The starting design is a helical minibinder of 74 residues, aimed at a glycosyltransferase family 9 protein from Spirosoma telluris.

Target sequence: MYYFVAGAGQDFRVWPADRFAEVARYLLETYPNQHIVLTGASNEMSYADAFLAYIPESERVLNLTGKLSIAELIYVLSKADVLIANETGIVHLAASTNTPTIVISQGKSLVRWHPYLPPLQGRIVHLYPEYIEQNRNNLSAIAPKFNPESLFPITIIEPDRAIRQLNVFLKRGVSFQ

Starting design: MTPKELFEKVKSGELSIEEADEIADEIGDPLFIRKFNTLIALYLFIRKYDDGITNEEIEEKYGYLFDLAYNYVN

Folding the sequences together gives this model.
Amino acid sequence: MYYFVAGAGQDFRVWPADRFAEVARYLLETYPNQHIVLTGASNEMSYADAFLAYIPESERVLNLTGKLSIAELIYVLSKADVLIANETGIVHLAASTNTPTIVISQGKSLVRWHPYLPPLQGRIVHLYPEYIEQNRNNLSAIAPKFNPESLFPITIIEPDRAIRQLNVFLKRGVSFQ
Amino acid sequence: MTPKELFEKVKSGELSIEEADEIADEIGDPLFIRKFNTLIALYLFIRKYDDGITNEEIEEKYGYLFDLAYNYVN
């Protein structure tokens, strides 16, 4: 079983390493048979290094940043129990591999390509700033406020929300419809 | 014009992403916009991971991903 964190190409859209690390520490403490696999392009090694600095060394953590082709990444995703990622193109790969995914998103370009509609909505779960969450039933009305940029920094999204969704995927033995 | 045709104009260099976004906005169809932006996001991701990959190689190795993404966006 694999838990997966992917970096993004731009700093302001990257959820801070300490936030990813808080989720990772919870995973390692709560699910003793789970492993963490880090991925990213070779030029994203600094994000992996920052993340690793916040977690204890463990044989259950494997850093594959800069080591995977796209085809190999697709294979790893197909074997993952969950992906946790920033809002990047990796989310589309995870949709194609039927991988449960938690997406940390500022809501930039809201409704232009996210969130997914059913049935993908339950598989690929975007975590947005509270303002967007409170308006989930009327996204078209608020979308102009998030184009071209989000009203909110990505840091407003707290790790406890990702942890709650992680438990939904892992504790229920997620089965996709 | 289809979202795939607009995407091809960006890949060829005929249009910048910004110019193509303006065209998609003028068309104004939400499904068109969602499909076009999905194709762009996937393309940019592949190019980030494999810097130097050619458009011919992307089509040969990963064309099926674009077809899957195009079809599951609703």

Binder helix 3 runs from the target loop around R112 and W113, past H92, to a hydrophobic patch formed by I70, L73, I90 and L93. Binder helix 2 offers acidic side chains to target R112, while helix 4 lies against target I70, I74 and Y116. All structures and binding changes here come from a computational model, and none is measured. Each trial is compared with the parent sequence, the best design up to that point.

Trial 1 makes A41→D in binder helix 3, where the alanine only grazes target G89 and H92. Against the parent sequence, the variant wins on predicted affinity. D41 packs against target W113, and binder L42 and A69 now reach H92. The larger side chain probably uses space that alanine leaves empty. The change is carried forward.

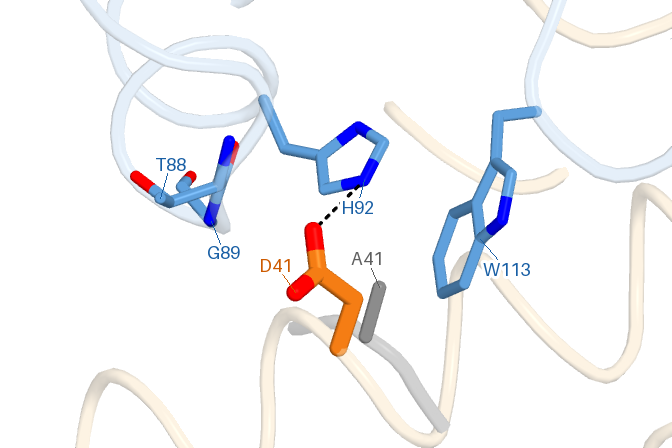
A41→D near target H92 and W113, with the old side chain gray, the new one orange and target residues blue. Here and below, any dashes link polar atoms that lie close in one sampled model; the text counts only contacts that most of the models share.

Trial 2 makes R34→E, replacing a helix 3 arginine that rests on target V111, R112 and H114. The predicted affinity trails far behind the parent's. The model finds no reliable placement for the binder. A negative charge may be poorly suited to this loop's backbone carbonyls.

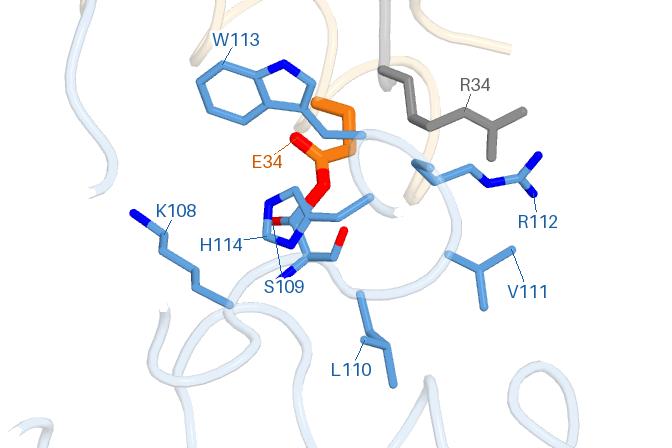
R34→E beside target V111, R112 and H114.

Trial 3 combines T38→A, Y49→I and N74→Q. In helix 3, T38 touches target H92, while Y49 hydrogen-bonds to the backbone of target G40 and covers G40, A41, I70 and L73. The terminal N74 rests on target L117. Together, the changes appear to disfavor binding in the model. I49 retains only target A41 and I70, and A38 and Q74 make glancing contacts. All three positions lose packing, so none can be singled out.

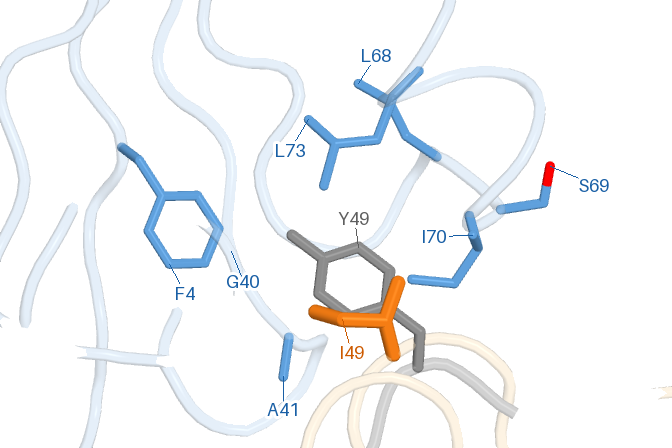
Y49→I near target G40, A41, I70 and L73.

Trial 4 makes R34→I, again removing the arginine from target V111, R112 and H114. The change is predicted to impair binding. Isoleucine still touches R112 and H114 but loses V111, suggesting that a short nonpolar side chain is only a partial substitute.

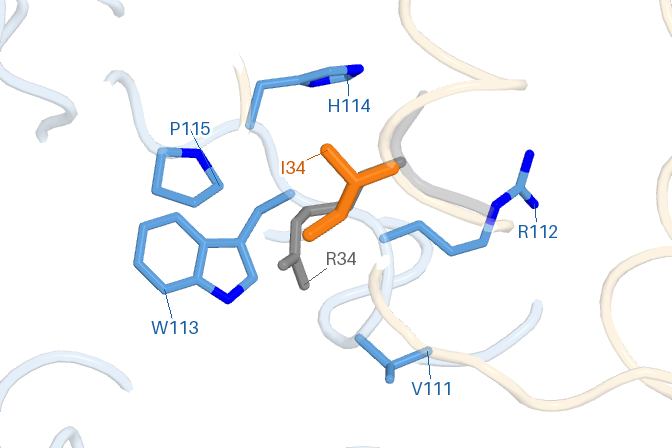
R34→I beside target V111, R112 and H114.

Trial 5 joins R34→I with F45→N and V73→S. Besides the arginine's loop contacts, this involves F45 of helix 3, lying on target I70, L73, G89, I90 and L93, and V73 in the tail, on target Y116. The variant loses heavily on predicted affinity. No dependable binding arrangement emerges. R34→I alone is milder, so the other changes probably add to the damage.

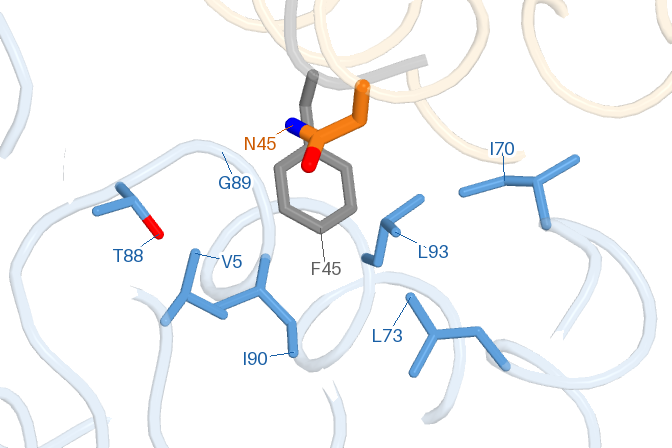
F45→N near target I70, L73, I90 and L93.

Trial 6 combines D21→F, D25→H and Y49→T. The two helix 2 aspartates have no consistent target contact in this parent, whereas Y49 spans target G40, A41, I70 and L73. The predicted affinity falls far below the parent's. The binder cannot be placed with confidence, so the loss of the tyrosine cannot be separated from the loss of two negative charges.

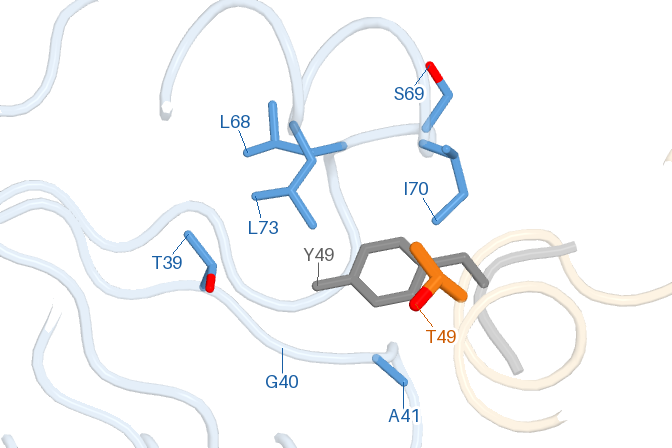
Y49→T near target G40, A41, I70 and L73.

Trial 7 tries R34→Q at the position facing target V111, R112 and H114. Taken on its own, the change appears to disfavor modelled binding. Glutamine packs on target W113 and hydrogen-bonds to its backbone, but gives up the arginine's contacts. With three different replacements falling short, the likely requirement is both length and positive charge.

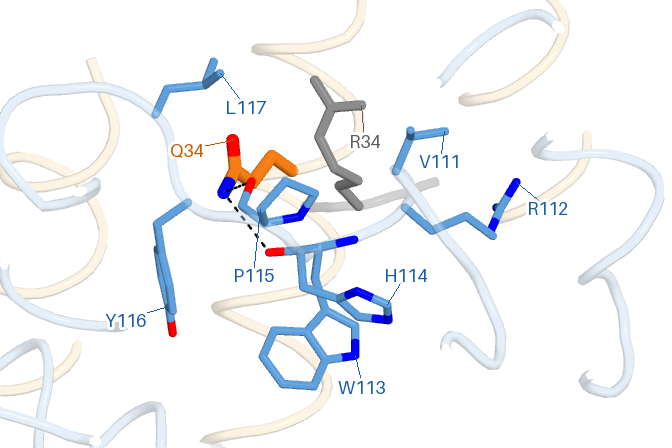
Q34, from R34→Q, beside the target loop from V111 to L117.

Trial 8 makes Y49→E, exchanging the ring that covers target G40, A41, I70 and L73. This is predicted to impair binding. Glutamate hydrogen-bonds to the backbone of target A41 and still touches I70, but loses G40 and L73 and sits close to target E44. Reduced packing and repulsion between like charges probably both contribute.

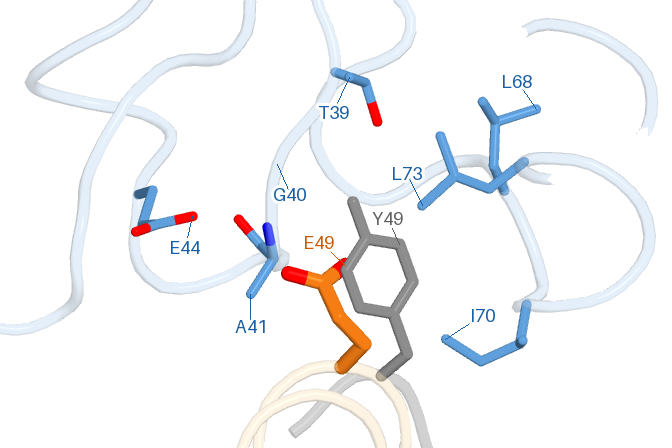
Y49→E near target A41, E44, I70 and L73.

Trial 9 tests F45→N alone, at the hydrophobic patch of target I70, L73, I90 and L93. The variant loses to the parent sequence by a wide margin on predicted affinity. The model settles on no convincing complex. Burying a polar amide among nonpolar side chains is likely costly, and this change could by itself account for trial 5.

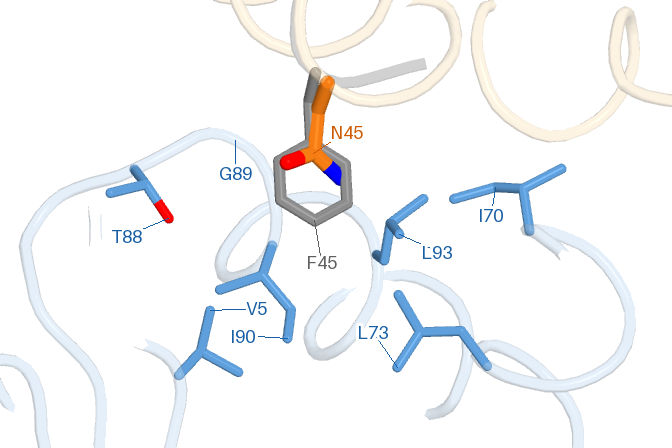
F45→N facing target I70, L73, G89, I90 and L93.

Trial 10 combines D21→Q, Y62→H and N74→Q. D21 has no regular partner, Y62 of helix 4 lies on target I70, and N74 touches target L117. The predicted affinity trails the parent's. The binder sits differently, with H62 brushing target Y75 and K79 and neither glutamine holding a contact. Losing the tyrosine's packing may matter, but it is not tested alone.

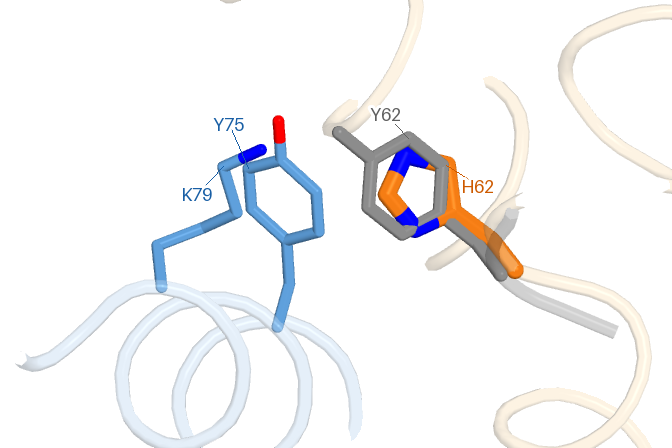
Y62→H near target Y75 and K79, with the old binder laid onto the new pose.

Trial 11 makes F45→V, shrinking the side chain that covers target I70, L73, G89, I90 and L93. The change appears roughly binding-neutral in the model. Valine keeps only G89 and L93, while binder L42 also reaches L93. Set beside asparagine, this suggests that nonpolar character matters more here than an aromatic ring.

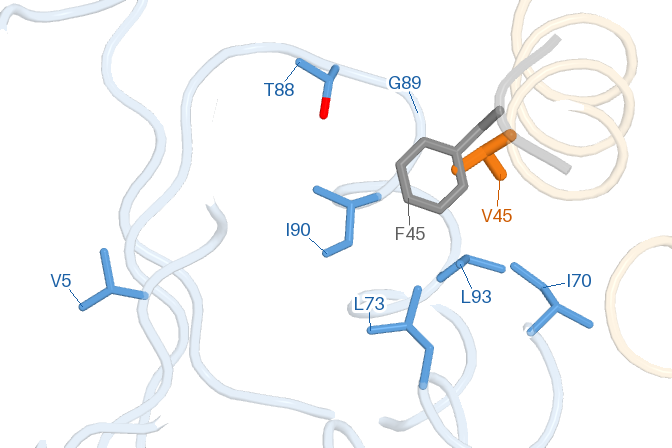
F45→V facing target G89, I90 and L93.

Trial 12 makes P30→E, early in helix 3, where the proline has no lasting target contact. The change is predicted to improve binding greatly. E30 packs on target V111, and binder R34 gains hydrogen bonds to the backbone of target W113 and P115, although binder K48 loses its salt bridge to target E44. One new contact hardly explains so large a gain; replacing proline may also let the helix present R34 better. The change joins the parent sequence.

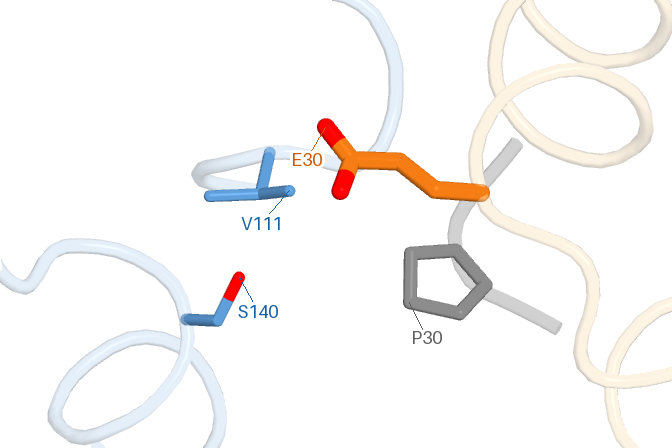
P30→E near target V111 and S140.

Trial 13 combines N37→D, Y49→T and V73→P. N37 of helix 3 rests on target R112 and W113, Y49 covers its usual patch and now hydrogen-bonds to the backbone of target L68, and V73 has no steady partner. The variant roughly ties with the parent on predicted affinity. D37 adds a salt bridge to R112 and P73 packs on target L117, but T49 keeps only target I70. Gains and losses may cancel, and the parent is retained.

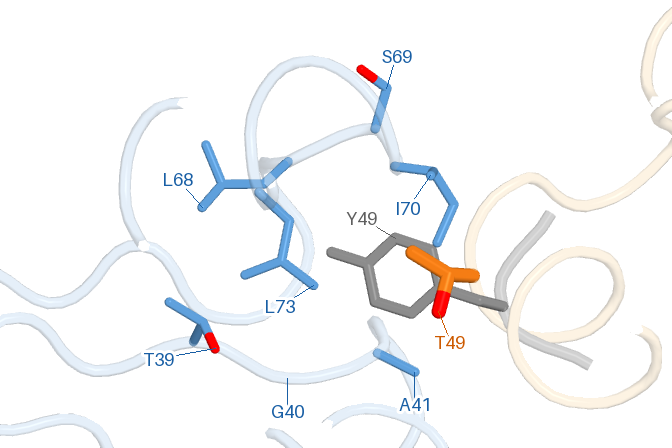
Y49→T near target L68, I70 and L73.

Trial 14 combines D25→N, D41→I and K48→N. In this parent, D25 forms a salt bridge with target R112, D41 hydrogen-bonds to target H92 and W113, and K48 of helix 3 skims target G9. The predicted affinity trails the parent's. N25 makes only a hydrogen bond to R112, I41 packs on W113 without hydrogen bonds, and N48 touches target A8. Weakened polar contacts are a plausible cause, though no single change is isolated.

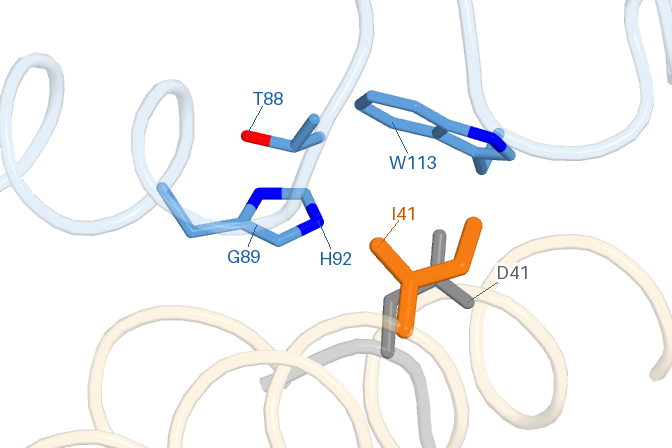
D41→I near target H92 and W113.

Trial 15 combines N37→D, V73→P and N74→Q. N37 lies on target R112 and W113, V73 lacks a regular contact, and N74 hydrogen-bonds to the backbone of target P118. Together, the changes appear to favor binding in the model. D37 again forms a salt bridge with R112, both tail residues graze target L117, and binder Y72 gains contacts with target H92 and S96. Keeping Y49 may explain the contrast with trial 13, although position 74 differs too. All three changes are kept.

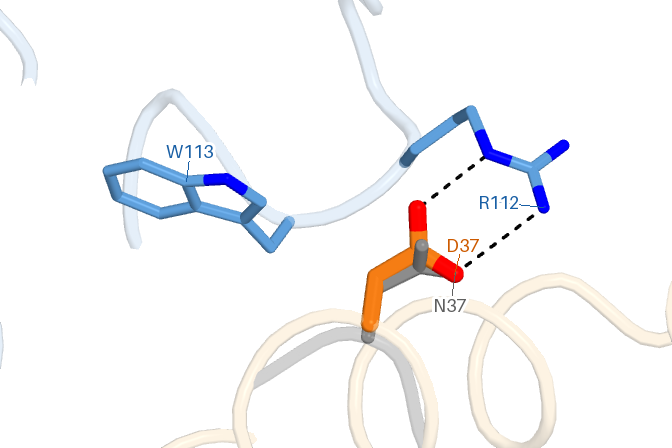
N37→D beside target R112 and W113.

This variant is the best overall, carrying P30→E, N37→D, A41→D, V73→P and N74→Q. It is predicted to bind far better than the starting design, with a confidently modelled interface.

Final design: MTPKELFEKVKSGELSIEEADEIADEIGDELFIRKFDTLIDLYLFIRKYDDGITNEEIEEKYGYLFDLAYNYPQ

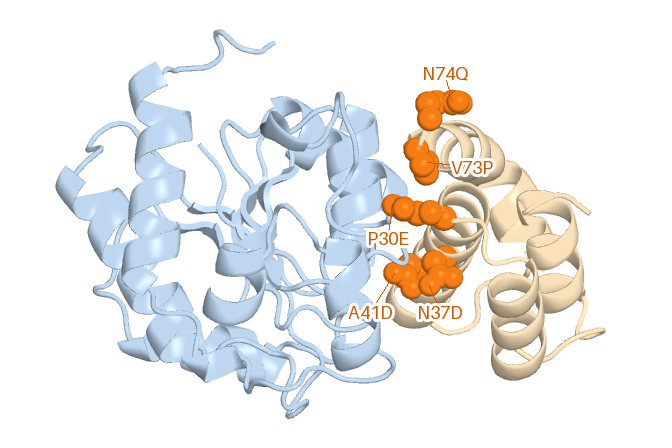
The final complex, with the target pale blue, the binder pale orange and side chains that differ from the start as orange spheres.

For this target, the predictions favor arginine at binder position 34, reaching the backbone of the loop around target R112 and W113, with glutamate rather than proline at 30. Aspartates at 21, 25 and 37 pair with target R112 in the best design, though none is tested alone. Aspartate is preferred to alanine at 41, beside target H92 and W113.

At the hydrophobic patch, the predictions favor a nonpolar residue at binder position 45, either phenylalanine or valine, and support keeping the tyrosines at 49 and 62 against target I70. Binder Y72, never varied, makes broad contact around target H92 and Y116. The clearest things to avoid are replacing R34, especially with an acid, putting a polar amide at 45, and placing a negative charge at 49 next to target E44.